Interviewer: The target is a four helix bundle protein from a Calditrichota bacterium: MRNYDLQERLICLSLSIIDLVKLIKKDFTGMHLSKQLIRSGTSITLNYGEAQNAESRSDFVHKLSIILKELRESFACIELLIRSNLLNNEAARRVQNEIDQMIAILYKSQQTALKNRKKS

The starting minibinder is: DETFSEVLVEFVVKQFKKMLAQLRKRAESSGDEDTPERINRLRKRVRKRIKSWLARLGMPDYFDDEDDE

Predicted starting complex, target first:
Amino acid sequence: MRNYDLQERLICLSLSIIDLVKLIKKDFTGMHLSKQLIRSGTSITLNYGEAQNAESRSDFVHKLSIILKELRESFACIELLIRSNLLNNEAARRVQNEIDQMIAILYKSQQTALKNRKKS
Amino acid sequence: DETFSEVLVEFVVKQFKKMLAQLRKRAESSGDEDTPERINRLRKRVRKRIKSWLARLGMPDYFDDEDDE
Repeated sequence: MRNYDLQERLICLSLSIIDLVKLIKKDFTGMHLSKQLIRSGTSITLNYGEAQNAESRSDFVHKLSIILKELRESFACIELLIRSNLLNNEAARRVQNEIDQMIAILYKSQQTALKNRKKS
Repeated sequence: DETFSEVLVEFVVKQFKKMLAQLRKRAESSGDEDTPERINRLRKRVRKRIKSWLARLGMPDYFDDEDDE
């Protein structure tokens, strides 16, 4: 997958997360978790843009770790919303599946970068 | 409420405007490896997705200060 194709998937994922926020029940807890989810969900694409401008392989690996953290936080936030009956299960699970796929892809990219550092 | 929605919408638009700026910079400085045409198509698709999202929320179109289309 080319870098701009992956960036497009991450952008689309962020937009899907934003669409989920519209569906969250907006009591006090739902409003708080909505803000957290928007922050983590939009940070994914911005941090990927910074990773593409990384100054070294070590910097790239570090920036990928930040993105992976934000993906995992988004997943957990959605899970909490589902289990708290603040968010409908169907669309939310589809978004979580895309998050898992992006985690797998970015983890593999990170491992590849680590192997190339070892060879140099 | 309305204030809550407006603040979140503004944050989202700001984040995506920053990301569109990143894509524009890549297209201008790439040396044409992956052609500016593909990057510009992605920018247009993202812009359309955000405009559609704003329309569903009944919010104004915040993208008049971007490039011609």

Designer: All structures and binding outcomes here are computed, not measured.

Interviewer: Binder Q15 rests on target T42 and L46, and binder L42 on target E8. Would a Q15R, L42K mutant bind better or worse?

Designer: Worse; predicted binding drops. R15 hydrogen-bonds to target T42, S43 and the R39 backbone, but K42 only grazes the target, and binder I50 leaves target L15. Lost packing may outweigh the new bonds.

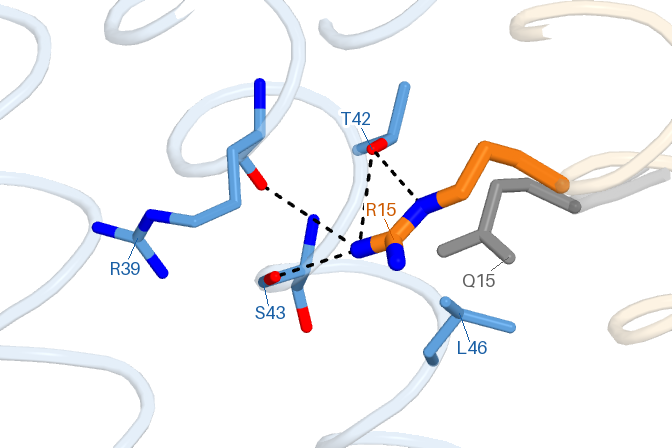
Q15R beside target R39, T42 and S43, with the old side chain gray, the new one orange and target residues blue. Here and below, any dashes link polar atoms that lie close in one sampled model; the text follows the consensus of the predictions, so the two can differ.

Interviewer: Binder F4 touches target K26, M31 and K35. Does F4Y with L42K weaken the interaction?

Designer: Yes, the modelled interaction weakens. No reliable structure emerges to show why.

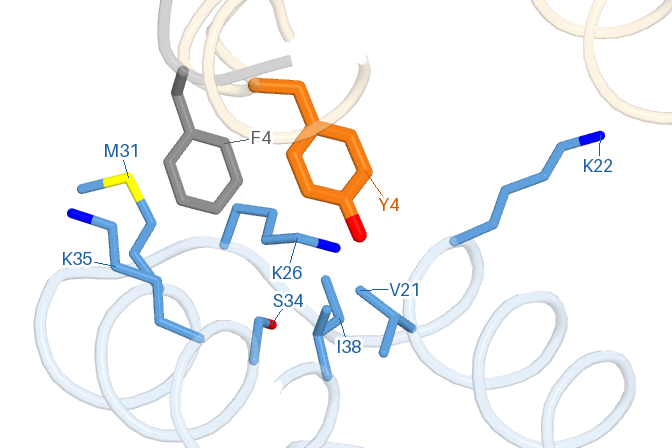
F4Y overlaid on the earlier pose, near target K26, M31 and K35.

Interviewer: Categorise L8Y, Q15E, D34E and R45D. Binder L8 touches target I38, D34 grazes target Y4, and R45 pairs with target E8.

Designer: Affinity-neutral in prediction, so the start stays. The binder shifts, and its E34 hydrogen-bonds to target N3 while the salt bridges to target E8 and D19 disappear. Gains and losses seem to cancel.

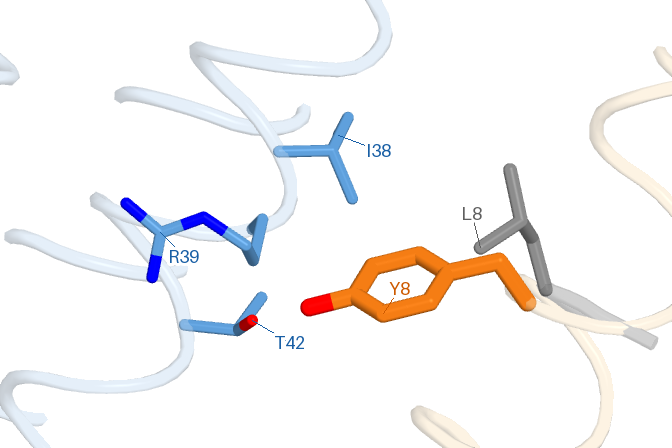
L8Y in the new pose, near target I38, R39 and T42.

Interviewer: Do D34A and L42N, beside target Y4 and E8, sacrifice binding strength?

Designer: Yes, predicted strength falls sharply, with no dependable pose. Losing leucine's packing may contribute.

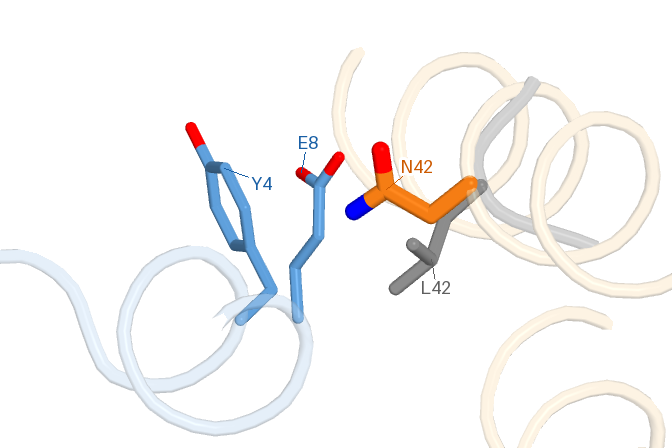
L42N overlaid on the earlier pose, near target Y4 and E8.

Interviewer: Binder M19 touches target I11, and R49 target L15. Is M19Y with R49L better or worse?

Designer: Worse, by prediction. Y19 hydrogen-bonds to target Q7, and L49 meets target E8, I11 and C12. The binder shifts, perhaps to fit the ring, and its Q15 and L42 lose packing.

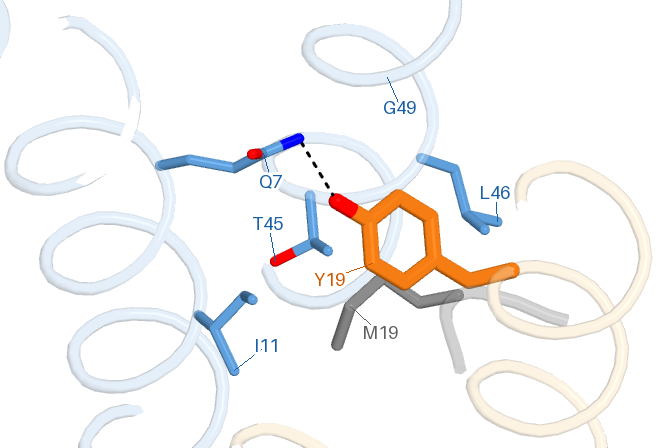
M19Y near target Q7, I11, T45 and L46.

Interviewer: Binder L8 sits on target I38, and L57 skims target K22. Do L8Y and L57F weaken the interaction?

Designer: Yes, it is predicted to weaken. Y8 hydrogen-bonds to target T42 and F57 reaches target M31, but the binder moves. Its F4, F11 and V12 lose hydrophobic contacts, the likely cost.

Interviewer: And F4L, F16G, L23A and V46E?

Designer: That mutant precedes the L8Y, L57F pair, though both are made from the start. Binder F16 covers target I11, S14 and L15, while binder L23 and V46 border target I11. The changes are strongly affinity-reducing in prediction, leaving no trustworthy pose. They probably strip hydrophobic cover, and glycine may destabilise the first helix.

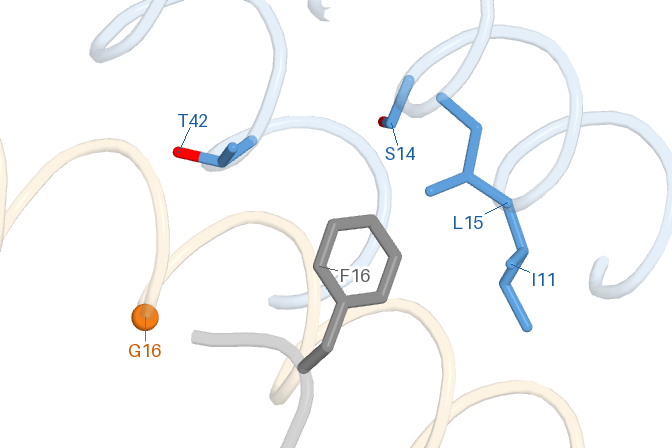
F16G overlaid on the earlier pose, near target I11, S14 and L15.

Interviewer: Returning to L8Y with L57F, which target residues lose those contacts?

Designer: M31, I38 and I18. Both L8Y mutants so far shift the pose, suggesting that tyrosine fits awkwardly there.

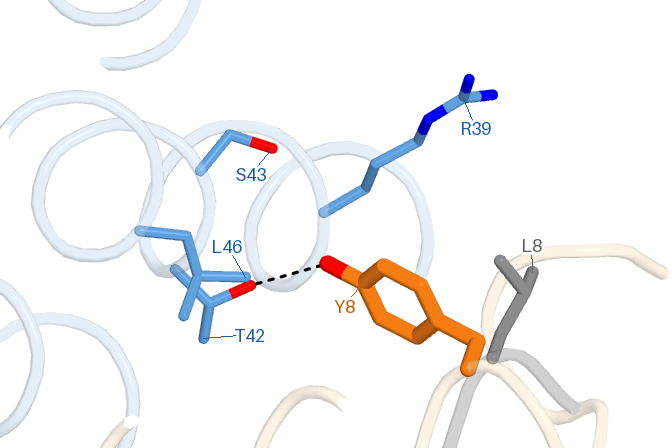
L8Y in the new pose, near target R39, T42 and S43.

Interviewer: Do F4Y, Q15R, M19I and R45Y sacrifice strength? The old residues touch target M31, T42, I11 and E8, respectively.

Designer: No, predicted strength improves greatly, making this the best design so far. Y4 stays on target K26 and M31, and R15 hydrogen-bonds to target T42, S43 and the R39 backbone. I19 lies against target T45 and L46, and Y45 against target L15. Arginine's bonds plus broader packing plausibly explain it, though no change is isolated.

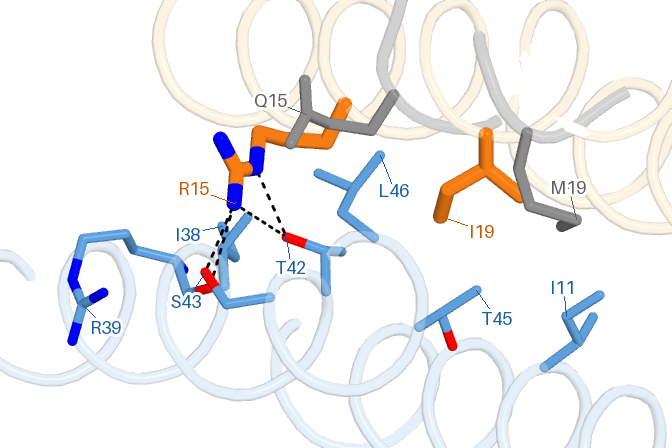
Q15R and M19I near target R39, T42, S43, T45 and L46.

Interviewer: Building on that, are Y4W, S5V, L8F and V12E better or worse? Binder Y4 and S5 border target K26, L8 touches target S34, K35 and I38, and V12 target I18 and I38.

Designer: Far worse in prediction, with the placement uncertain. Glutamate between isoleucines probably buries a charge, and larger rings may crowd the site.

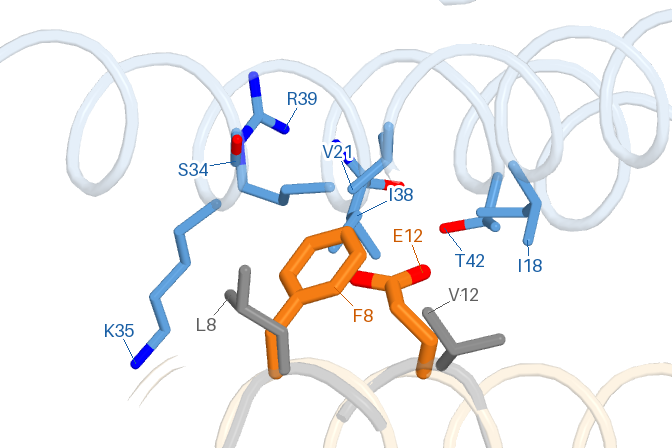
L8F and V12E overlaid on the earlier pose, near target I18 and I38.

Interviewer: Do R15Q, Q22R, L42Q and V46I weaken the interaction? Binder R15 bonds around target T42, Q22 bonds to the target L46 backbone, and binder L42 and V46 border target I11.

Designer: Yes, the computed interaction weakens greatly. R22 gains a salt bridge to target E50, and Q42 bonds to target Q52 and N53, but Q15 merely rests on target T42. Losing arginine's hydrogen bonds probably contributes.

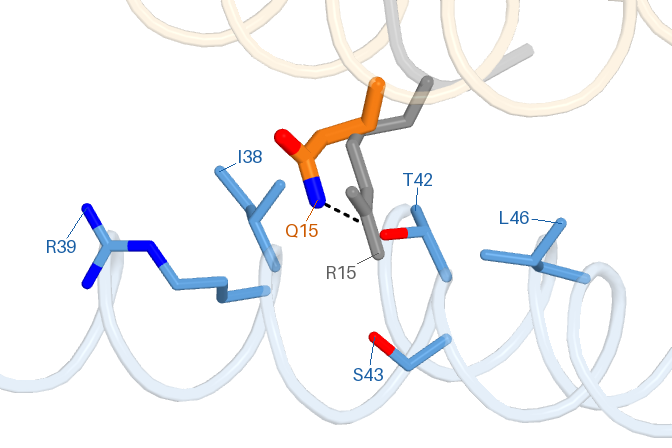
R15Q near target R39, T42 and S43.

Interviewer: Categorise Y4D, L8E, F16H and V46S, whose old residues face target M31, I38, L15 and I11, respectively.

Designer: Strongly affinity-reducing as modelled, without a settled pose. Polar side chains likely suit this greasy surface poorly, since they must shed water to bind.

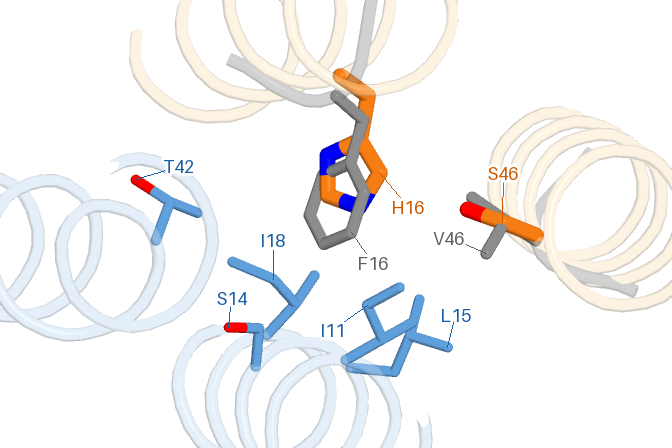
F16H and V46S overlaid on the earlier pose, near target I11, L15 and I18.

Interviewer: Binder L23 and L42 both touch target I11. Do L23F and L42F sacrifice strength?

Designer: Yes, much predicted strength is lost. Both rings reach target G49, but binder Q22 and R26 lose their packing against target L46 and Q52. The added bulk may displace them.

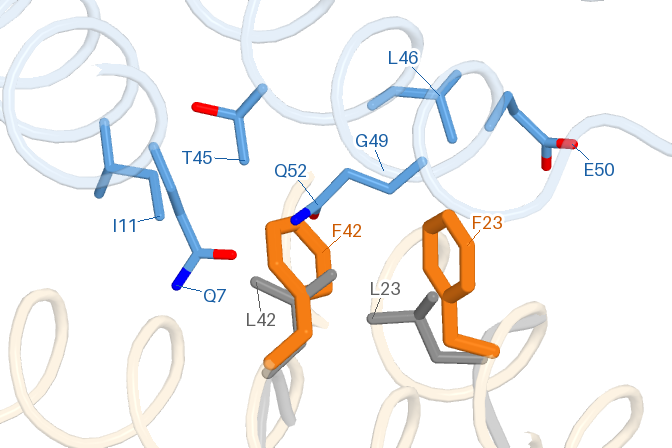
L23F and L42F in the new pose, near target I11, L46 and G49.

Interviewer: Better or worse with R15Q, L23F, D34H and L42A? Binder D34 has no stable contact, R15 holds target T42, and the leucines touch target I11.

Designer: Far worse; expected binding drops steeply. The geometry is unreliable, but arginine's bonds and leucine's packing are plausible losses.

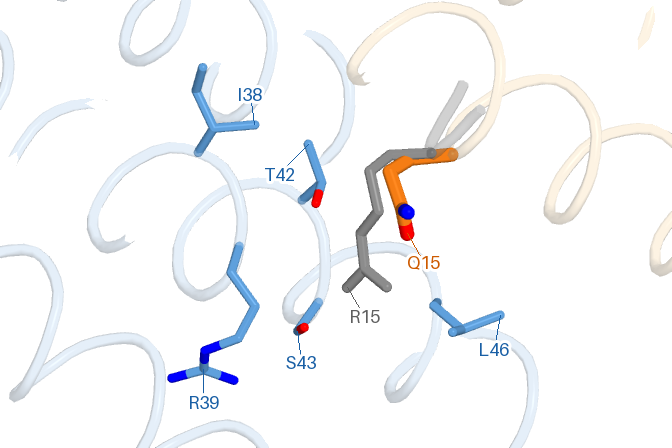
R15Q near target I38, R39, T42 and S43.

Interviewer: Do L8H, L23I, R38Q and R56Y weaken the interaction? The old residues meet target I38, I11, Y4 and D19, respectively.

Designer: Yes, in the prediction. H8 hydrogen-bonds to the target M31 backbone, while binder I23 and Q38 stay in contact. Y56 leans on target K22, giving up the salt bridge to target D19, a possible cause.

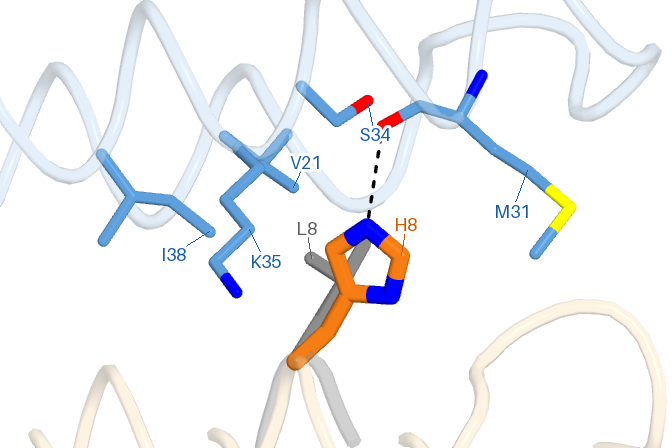
L8H near target M31, K35 and I38.

Interviewer: Categorise Y4F, F11Y, R38Q and Y45L. Binder F11 covers target K35, I38 and R39; the others touch target M31, Y4 and L15, respectively.

Designer: Affinity-neutral as computed, and not carried forward. Binder Y11 and Q38 keep their partners, F4 meets target V21, K22 and K26, and L45 makes little contact. These positions seem fairly tolerant.

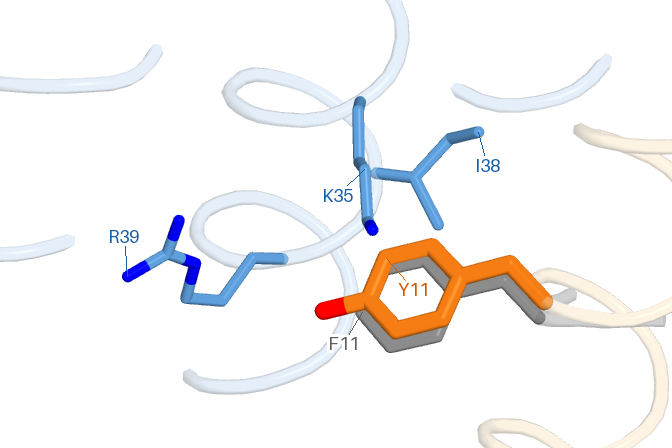
F11Y near target K35, I38 and R39.

Interviewer: Binder E2 has no lasting contact, and L42 touches target E8 and I11. Do E2M and L42K sacrifice strength?

Designer: No, predicted strength improves, and both are kept. K42 forms a salt bridge to target D5 and a hydrogen bond to target Q7 while retaining target I11. Binder M2 finds no steady partner, so lysine is the likelier contributor. Earlier L42K mutants fare worse, suggesting its value depends on the surrounding residues.

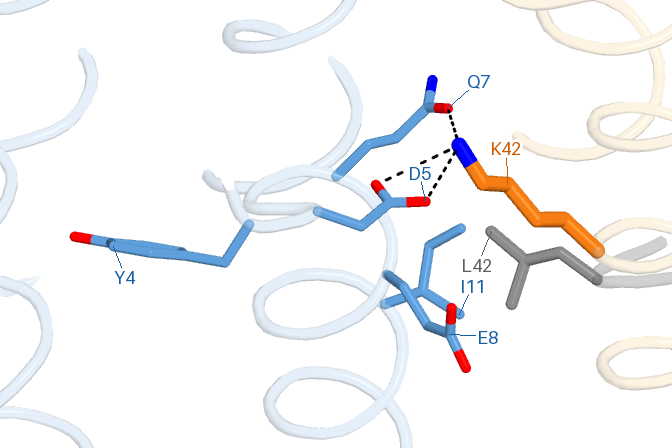
L42K near target D5, Q7, E8 and I11.

Interviewer: Binder F16 nestles among target S14, L15, I18 and T42, and K18 touches target L46. Is F16Y with K18I better or worse?

Designer: Predicted binding is far worse, with no credible pose. The site may lack room for a hydroxyl, though K18I could also be responsible.

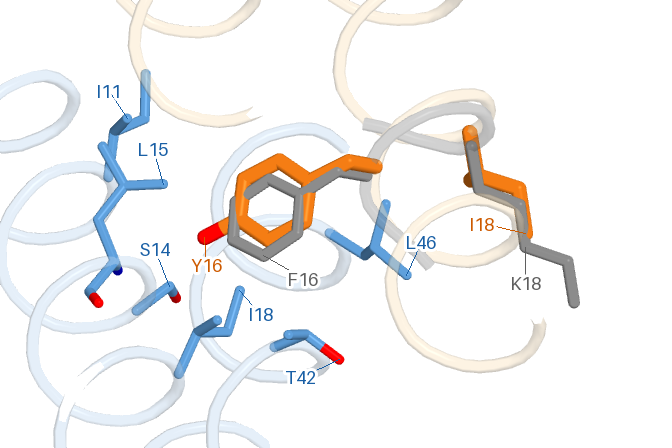
F16Y and K18I overlaid on the earlier pose, near target S14, L15, T42 and L46.

Interviewer: Do L8Y, F11Y, R15L and V46F weaken the interaction? Binder L8 and F11 touch target K35, R15 bonds around target T42, and V46 skims target I11.

Designer: Yes, severely in the model, and the arrangement is unresolved. Leucine cannot replace arginine's hydrogen bonds, and the extra bulk may interfere.

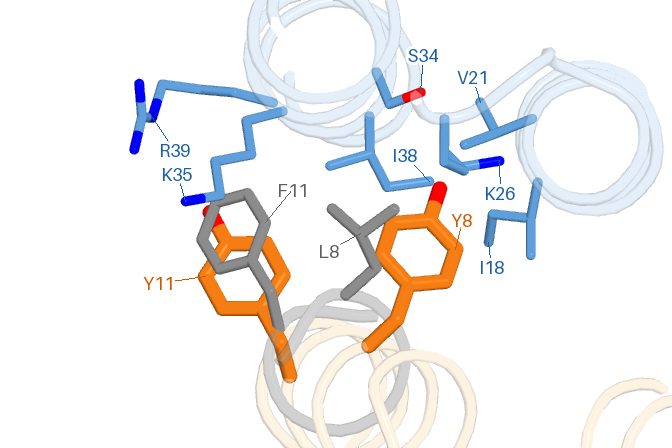
L8Y and F11Y overlaid on the earlier pose, near target K35, I38 and R39.

Interviewer: Which design is best overall?

Designer: The one carrying E2M, F4Y, Q15R, M19I, L42K and R45Y, predicted to bind far better than the start: DMTYSEVLVEFVVKRFKKILAQLRKRAESSGDEDTPERINRKRKYVRKRIKSWLARLGMPDYFDDEDDE

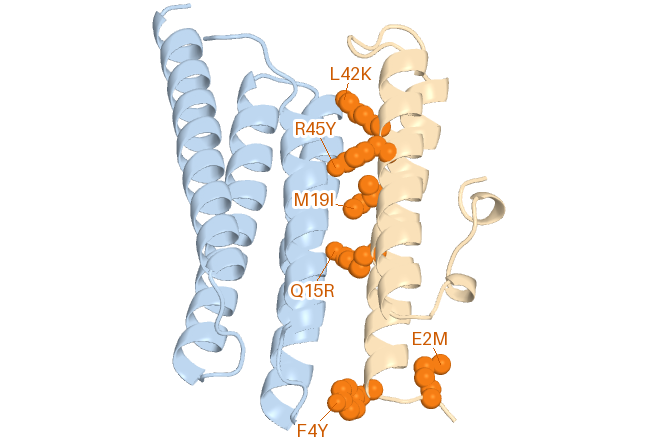
The final complex, with the target pale blue, the binder pale orange and changed side chains as orange spheres.

Interviewer: What does this target want from a binder?

Designer: The predictions favor a hydrophobic face on the binder's first helix: L8, V12, F16 and I19, with phenylalanine or tyrosine at 4 and 11, covering target L15, I18, M31, I38 and L46. Beside it, they favor arginine at 15, long enough to hydrogen-bond to target T42, S43 and the R39 backbone.

On the second helix, they favor Y45 and W53 against target L15 and I18, although position 45 appears flexible. Positive side chains suit the nearby acids, with binder R38 and K42 meeting target D5, and binder R49 meeting target D19.

They disfavor charges or glycine within the hydrophobic face, replacing binder R15, and extra bulk at binder positions 8, 16 and 23. Because the changes come in groups, each of these preferences remains an inference.